A binder for this PadR family transcriptional regulator, from Candidatus Bipolaricaulota, had to suit a chemically mixed surface. The site was mostly helical, with aromatic and small hydrophobic side chains lying between a group of acidic residues and a cluster of arginines.

Target sequence: MRGFTHCWLLLQLARGPAHGYELLERMAADAPGTDPGYLYRTLRGFEDEGLVRSSWDTSGSGPARRIYAITDQGWDYLRAWSVHIRRTRDQLDRFLNDYAALTHGQGGENDV

The starting design, an 88-residue minibinder: SEAAAVAVFVFLENYDGNVEQMGMHAAEQEAGAGIEKNPDLKALMEKIAKVTKKIAGLVKSGKDPDKEKETLKELKASVYRLVAKYAN

The two are predicted to dock like this:
């Protein structure tokens, strides 16, 4: 579970640029329990790796806020994760199908 | 192959602490096999290993690893692009 939280964060940025507070709110549905400290450390790591860039957003009436945006390298990283996640899903599906076959009537020569 | 490229990606993510260490044994075996069969992937992983060791040594010595970190970032980007071509 923790290994995927950063993927959820980057996925939110793939939808469009966002402020940190907006990202924290969006994370609640898909990665519950994400605290602000983890979120900002992850954004910092993404920026250090070139997956995300940030700037000051002065377009509002309040004080400037940092806005984060995914980079082209961040898109490639997200796509790489999507391939890995699909392969993992397929492995988990195979396990569950095999388990179901063992428990739902494979104790005999039933055709059900 | 997709499997070999993904195994390399997962191995790198585990090194960065983004994947559970104990779930990595199969990925390490598949990465090794894929690396041996693909000269370009092998060369890329050798460069990553070398630069990673150099960064660790510079940090331990209190020296600035910024140039080596930029090189590592570019090498990782190459891995991401390799895997990304299998995405929808």
């Amino acid at each position: 579970m923790r290994g995927f939280t950063h993927c959820w964060l980057l996925l939110q940025l793939a939808r469009g640029p966002a402020h940190g507070y907006e990202l924290l709110e969006r994370m609640a549905a898909d990665a519950p329990g994400t605290d602000p400290g983890y979120l900002y450390r992850t954004l910092r790591g993404f920026e250090d790796e070139g997956l995300v860039r940030s700037s000051w957003d002065t377009s509002g009436s309040g004080p400037a806020r940092r806005i984060y945006a995914i980079t082209d390298q961040g898109w490639d990283y997200l796509r790489a994760w999507s391939v890995h996640i699909r392969r993992t899903r397929d492995q988990l599906d195979r396990f569950l199908n095999d388990y179901a076959a063992l428990t739902h009537g494979q104790g005999g020569e039933n055709d059900v | 192959s997709e499997a070999a490229a993904v195994a390399v990606f997962v191995f790198l993510e585990n090194y960065d602490g983004n994947v559970e260490q104990m779930g990595m044994h199969a990925a390490e075996q598949e990465a090794g096999a894929g690396i041996e069969k693909n000269p370009d992937l092998k060369a890329l992983m050798e460069k990553i290993a070398k630069v990673t060791k150099k960064i660790a040594g510079l940090v331990k010595s209190g020296k600035d690893p910024d140039k080596e970190k930029e090189t590592l970032k570019e090498l990782k980007a190459s891995v991401y692009r390799l895997v990304a071509k299998y995405a929808n």

Every structure and binding outcome described here was computed, and nothing was measured.

At the start, the binder's helix 1 lay along the target from Y77 to R87, while its helix 4 reached from target E49 across to target V83. Each trial added one mutation to the running best.

In the Y80L variant, predicted recognition of the target was poorer. The binder's tyrosine, on helix 4, had rested against target L51, D76 and Y77, and leucine kept only the last two. The pose shifted: binder E2 traded its salt bridges with target R86 and R87 for one with R79, and binder E13 came close to the like charge of target E49. The shorter side chain probably failed to seat the helix in the same way.

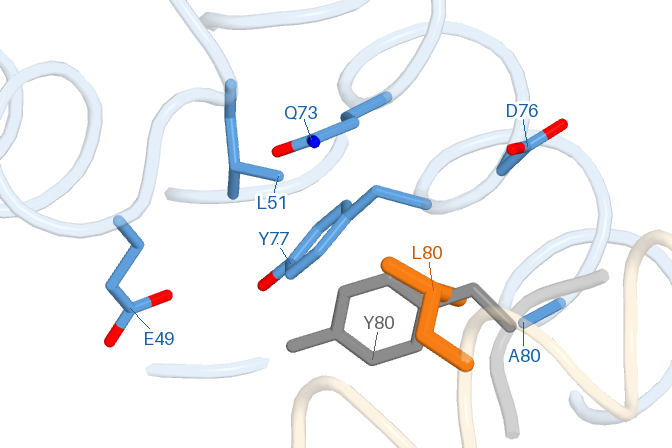
Y80L, with the old side chain in gray, the new one in orange and target residues, including L51, D76 and Y77, in blue. Here and below, any dashes link polar atoms that lie close in one sampled model; the discussion ignores those that don't recur across predictions.

Y86R made the binder less sticky toward the target in the prediction. The tyrosine at the end of helix 4 had leaned on target V83, which arginine only grazed, and binder E13 lost its hydrogen bond to target W81. A flexible, charged side chain was presumably a poorer cover for valine than a ring.

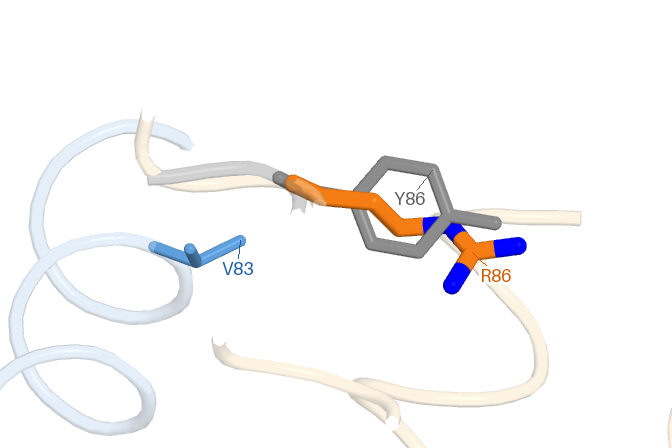
Y86R beside target V83.

With R81K in place, predicted binding was about the same as for the running best. Arginine on helix 4 had lain against target D76, whereas lysine hardly reached it. Either that contact mattered little or a positive charge nearby was enough. The mutation was not kept.

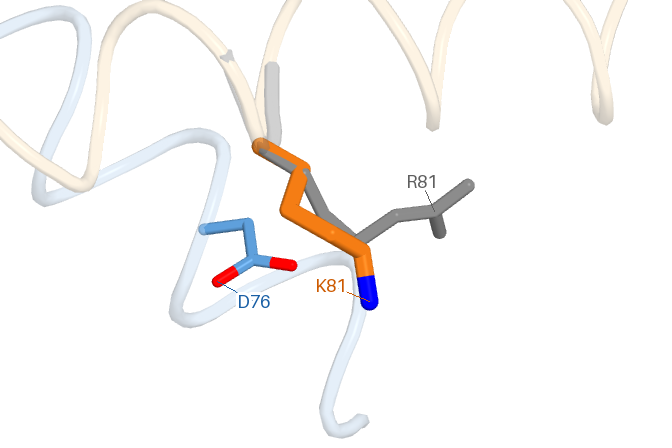
R81K beside target D76.

The E2R variant was modelled as a worse binder than the running best. The glutamate, at the start of helix 1, had formed salt bridges with target R86 and R87 and touched target V83. Arginine lost both bridges and only brushed the valine, and its positive charge was probably unwelcome beside two arginines.

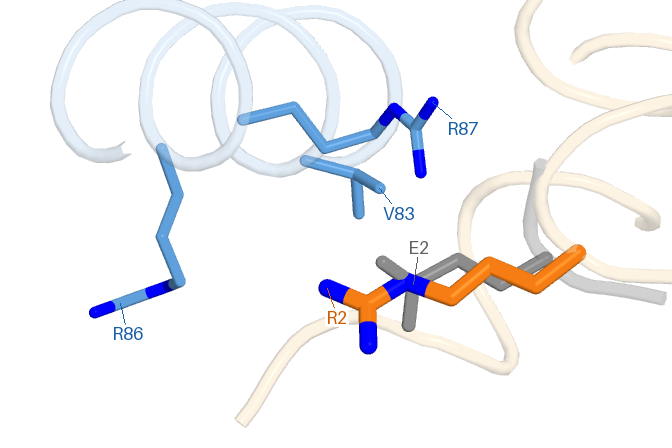
E2R with target V83, R86 and R87.

In the V19I variant, computed recognition was intact. Both side chains reached from helix 2 to target W81, so the extra carbon found no new partner, while binder A84 lost contact with target D76. The starting design remained the running best.

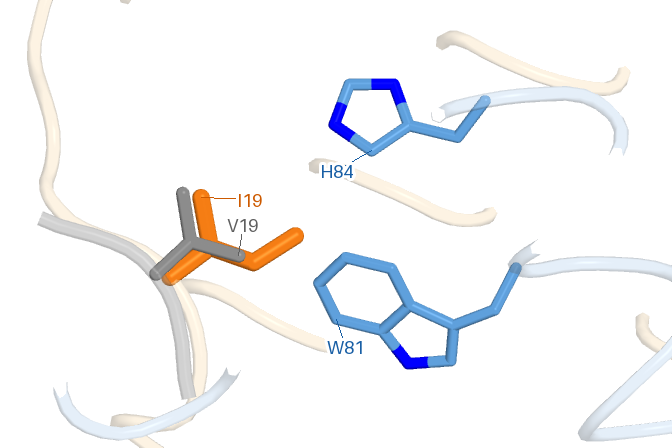
V19I with target W81 and H84.

K76Y was predicted to leave the binder far less sticky. The lysine on helix 4 had formed a salt bridge with target E49, and the variant could not be placed reliably on the target. Losing the charge pair or having to accommodate a ring could each have been responsible.

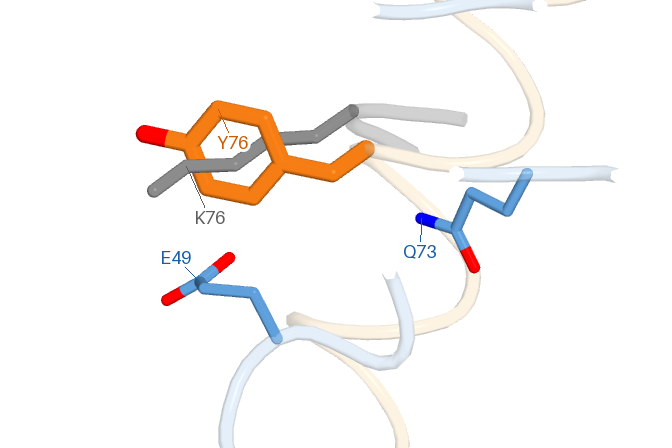
An overlay of K76Y with target E49 and Q73.

With N18S in place, modelled binding was stronger than for the running best. The asparagine, in a binder loop, had touched target H6, but serine had no lasting partner. Target W81 also lost its hydrogen bond with binder E13 and its contact with binder V19, so the contacts did not explain the gain. N18S was carried forward.

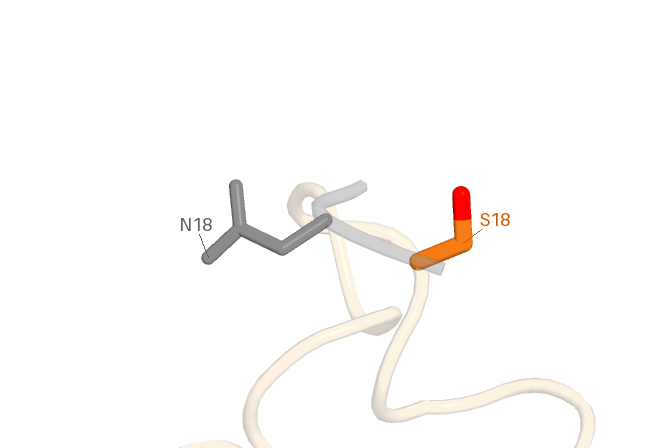
An overlay of N18S, with no target residue near enough to draw.

The V83A variant looked, by prediction, like a far worse binder than the running best. The binder's valine on helix 4 had nestled against target A80 and V83, and with alanine no dependable pose emerged. Removing two methyl groups likely left a gap in this hydrophobic patch.

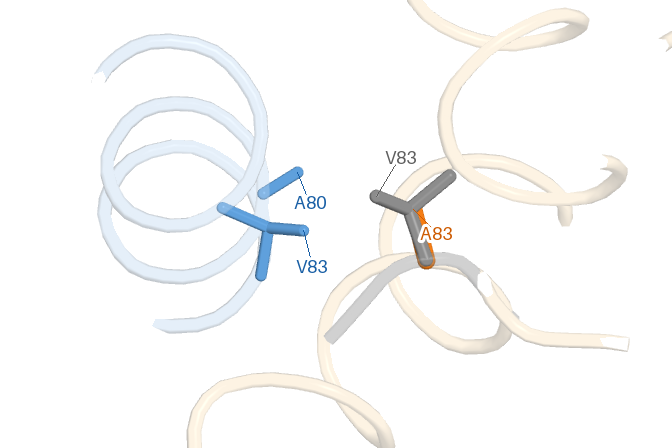
Binder V83A facing target A80 and V83.

In the V6D variant, predicted recognition was far poorer. The valine on helix 1 had sat against target H84 and R87, and the variant's placement was uncertain. Although an acid might seem to suit those neighbours, aspartate is costly to shield from water and is a poor helix former, either of which could explain the loss.

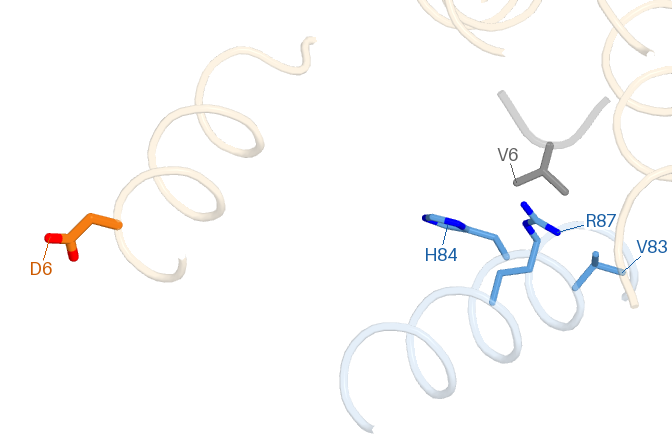
An overlay of V6D with target V83, H84 and R87.

V6E also rendered the binder far less sticky in the model, with no trustworthy pose to replace the valine's contacts with target H84 and R87. Glutamate is longer than aspartate and sits well in helices, so the two trials together suggested that the trouble lay in putting a charge where nonpolar packing had been.

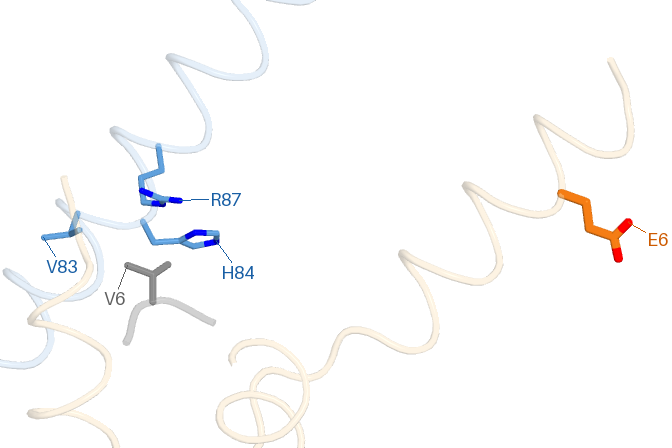
An overlay of V6E with target V83, H84 and R87.

With V10P in place, binding was expected to be far weaker than for the running best. The valine had met target H84, and the variant found no convincing position. Proline lacks a backbone amide hydrogen and probably disrupted helix 1, which also carried the binder's contact residues F9 and E13.

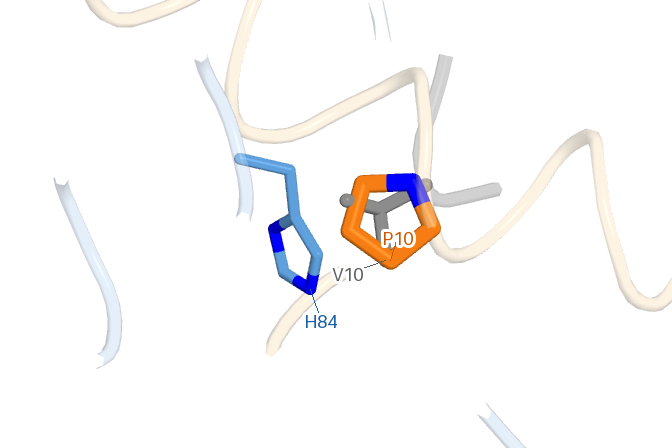
V10P beside target H84.

The A77W variant was computed to be a better binder than the running best. Alanine on helix 4 had touched only target Q73. Tryptophan kept that contact and added a hydrogen bond to the backbone of target E49, suggesting that the large indole had room here and could bring its NH to a carbonyl. A77W joined N18S in the running best.

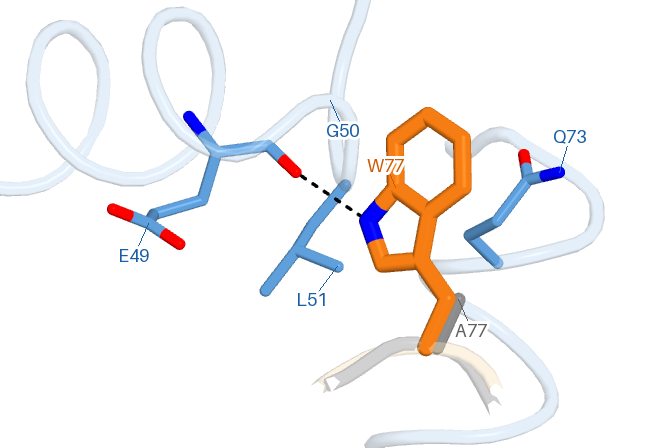
A77W with target E49, G50, L51 and Q73.

In the Q29M variant, predicted recognition was better. Neither residue at this helix 2 position made sustained contact with the target, although binder E13 regained packing against target W81. Methionine may have helped indirectly by steadying the binder's fold, but the contacts did not establish that. Q29M was kept as well.

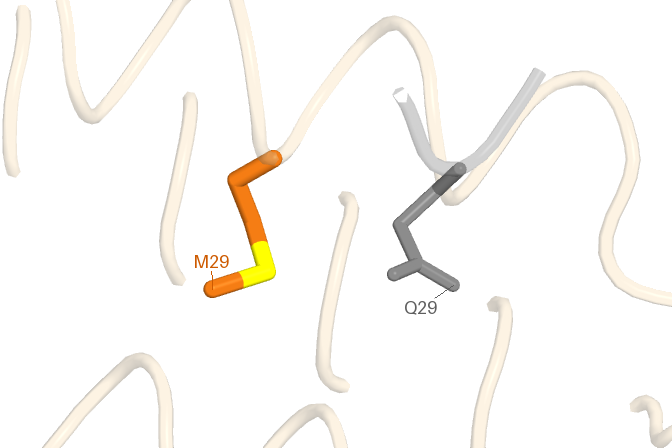
An overlay of Q29M, with no target residue near enough to draw.

V10F made the modelled binder far less sticky. Phenylalanine still met target H84, as valine had, but binder F9 lost target Y77, and binder K73 lost both its hydrogen bond to the backbone of target D48 and its contact with E49. The bulkier side chain seemed to pry other parts of the interface apart.

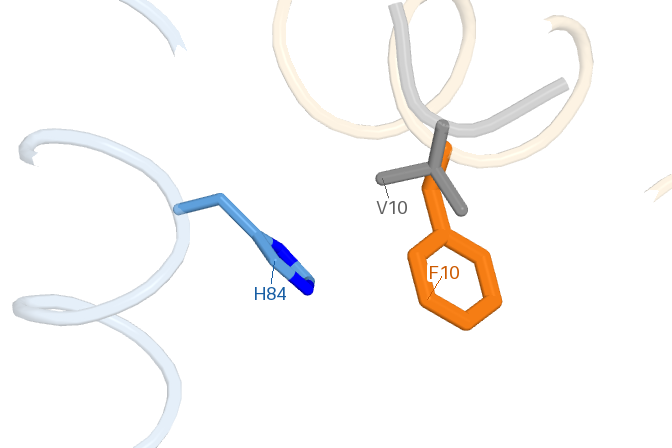
V10F beside target H84.

With E2D in place, computed binding was about the same as for the running best. The shorter acid kept the salt bridge to target R87, but gave up the one to R86 and the packing against target V83 and R87. Set beside E2R, this suggested that charge mattered more than reach. Glutamate was retained.

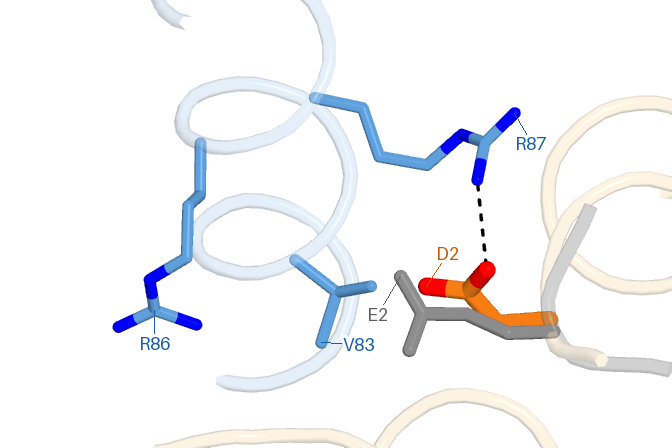
E2D with target V83, R86 and R87.

The Y80F variant was predicted to be a far worse binder than the running best. Of the tyrosine's target partners, L51, D76 and Y77, phenylalanine kept only Y77. Binder W77 picked up target L51, but binder F9 lost target Y77 and binder K73 lost target D48 and E49. Since leucine had also fared poorly, the hydroxyl's reach or polarity probably mattered, although no hydrogen bond was seen for it.

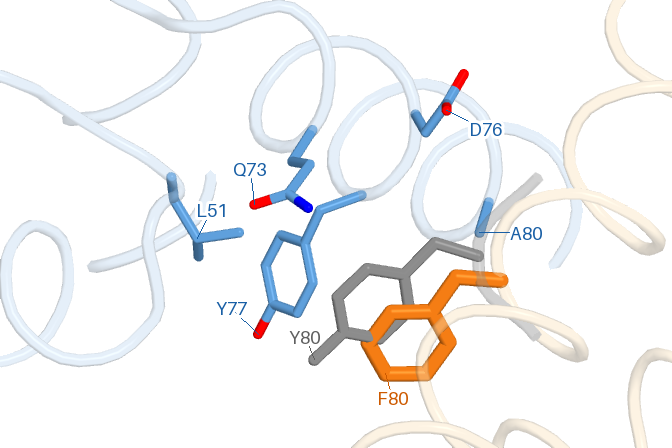
Y80F among target residues including L51, D76 and Y77.

The best design overall was N18S+Q29M+A77W, which had a confidently modelled interface and was predicted to bind far better than the start.

Final sequence: SEAAAVAVFVFLENYDGSVEQMGMHAAEMEAGAGIEKNPDLKALMEKIAKVTKKIAGLVKSGKDPDKEKETLKELKWSVYRLVAKYAN

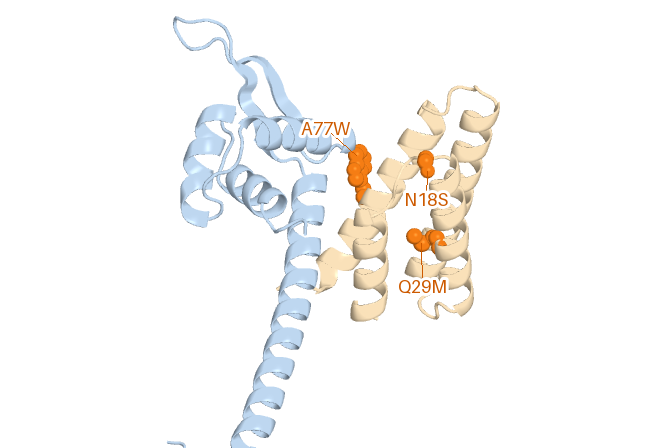
The final complex, with the target in pale blue, the binder in pale orange and the side chains that differ from the start as orange spheres.

The predictions favored an interface carried by the binder's helices 1 and 4. On helix 1, that meant an acid at position 2 facing target R87, compact nonpolar valines at 6 and 10 against target H84, and F9 and E13, neither of them varied, against target Y77 and W81. On helix 4, it meant tryptophan at 77 reaching the backbone of target E49, tyrosine at 80 spanning target L51, D76 and Y77, and valine at 83 with tyrosine at 86 covering target V83. Away from the contacts, binder S18 and M29 were favored for reasons that stayed unclear.

The predictions went against a positive charge at binder position 2, acids at 6, proline or a bulky ring at 10, leucine or phenylalanine at 80, a smaller side chain at 83 and arginine at 86. They also favored lysine over tyrosine at binder position 76, although its salt bridge was absent from the final model.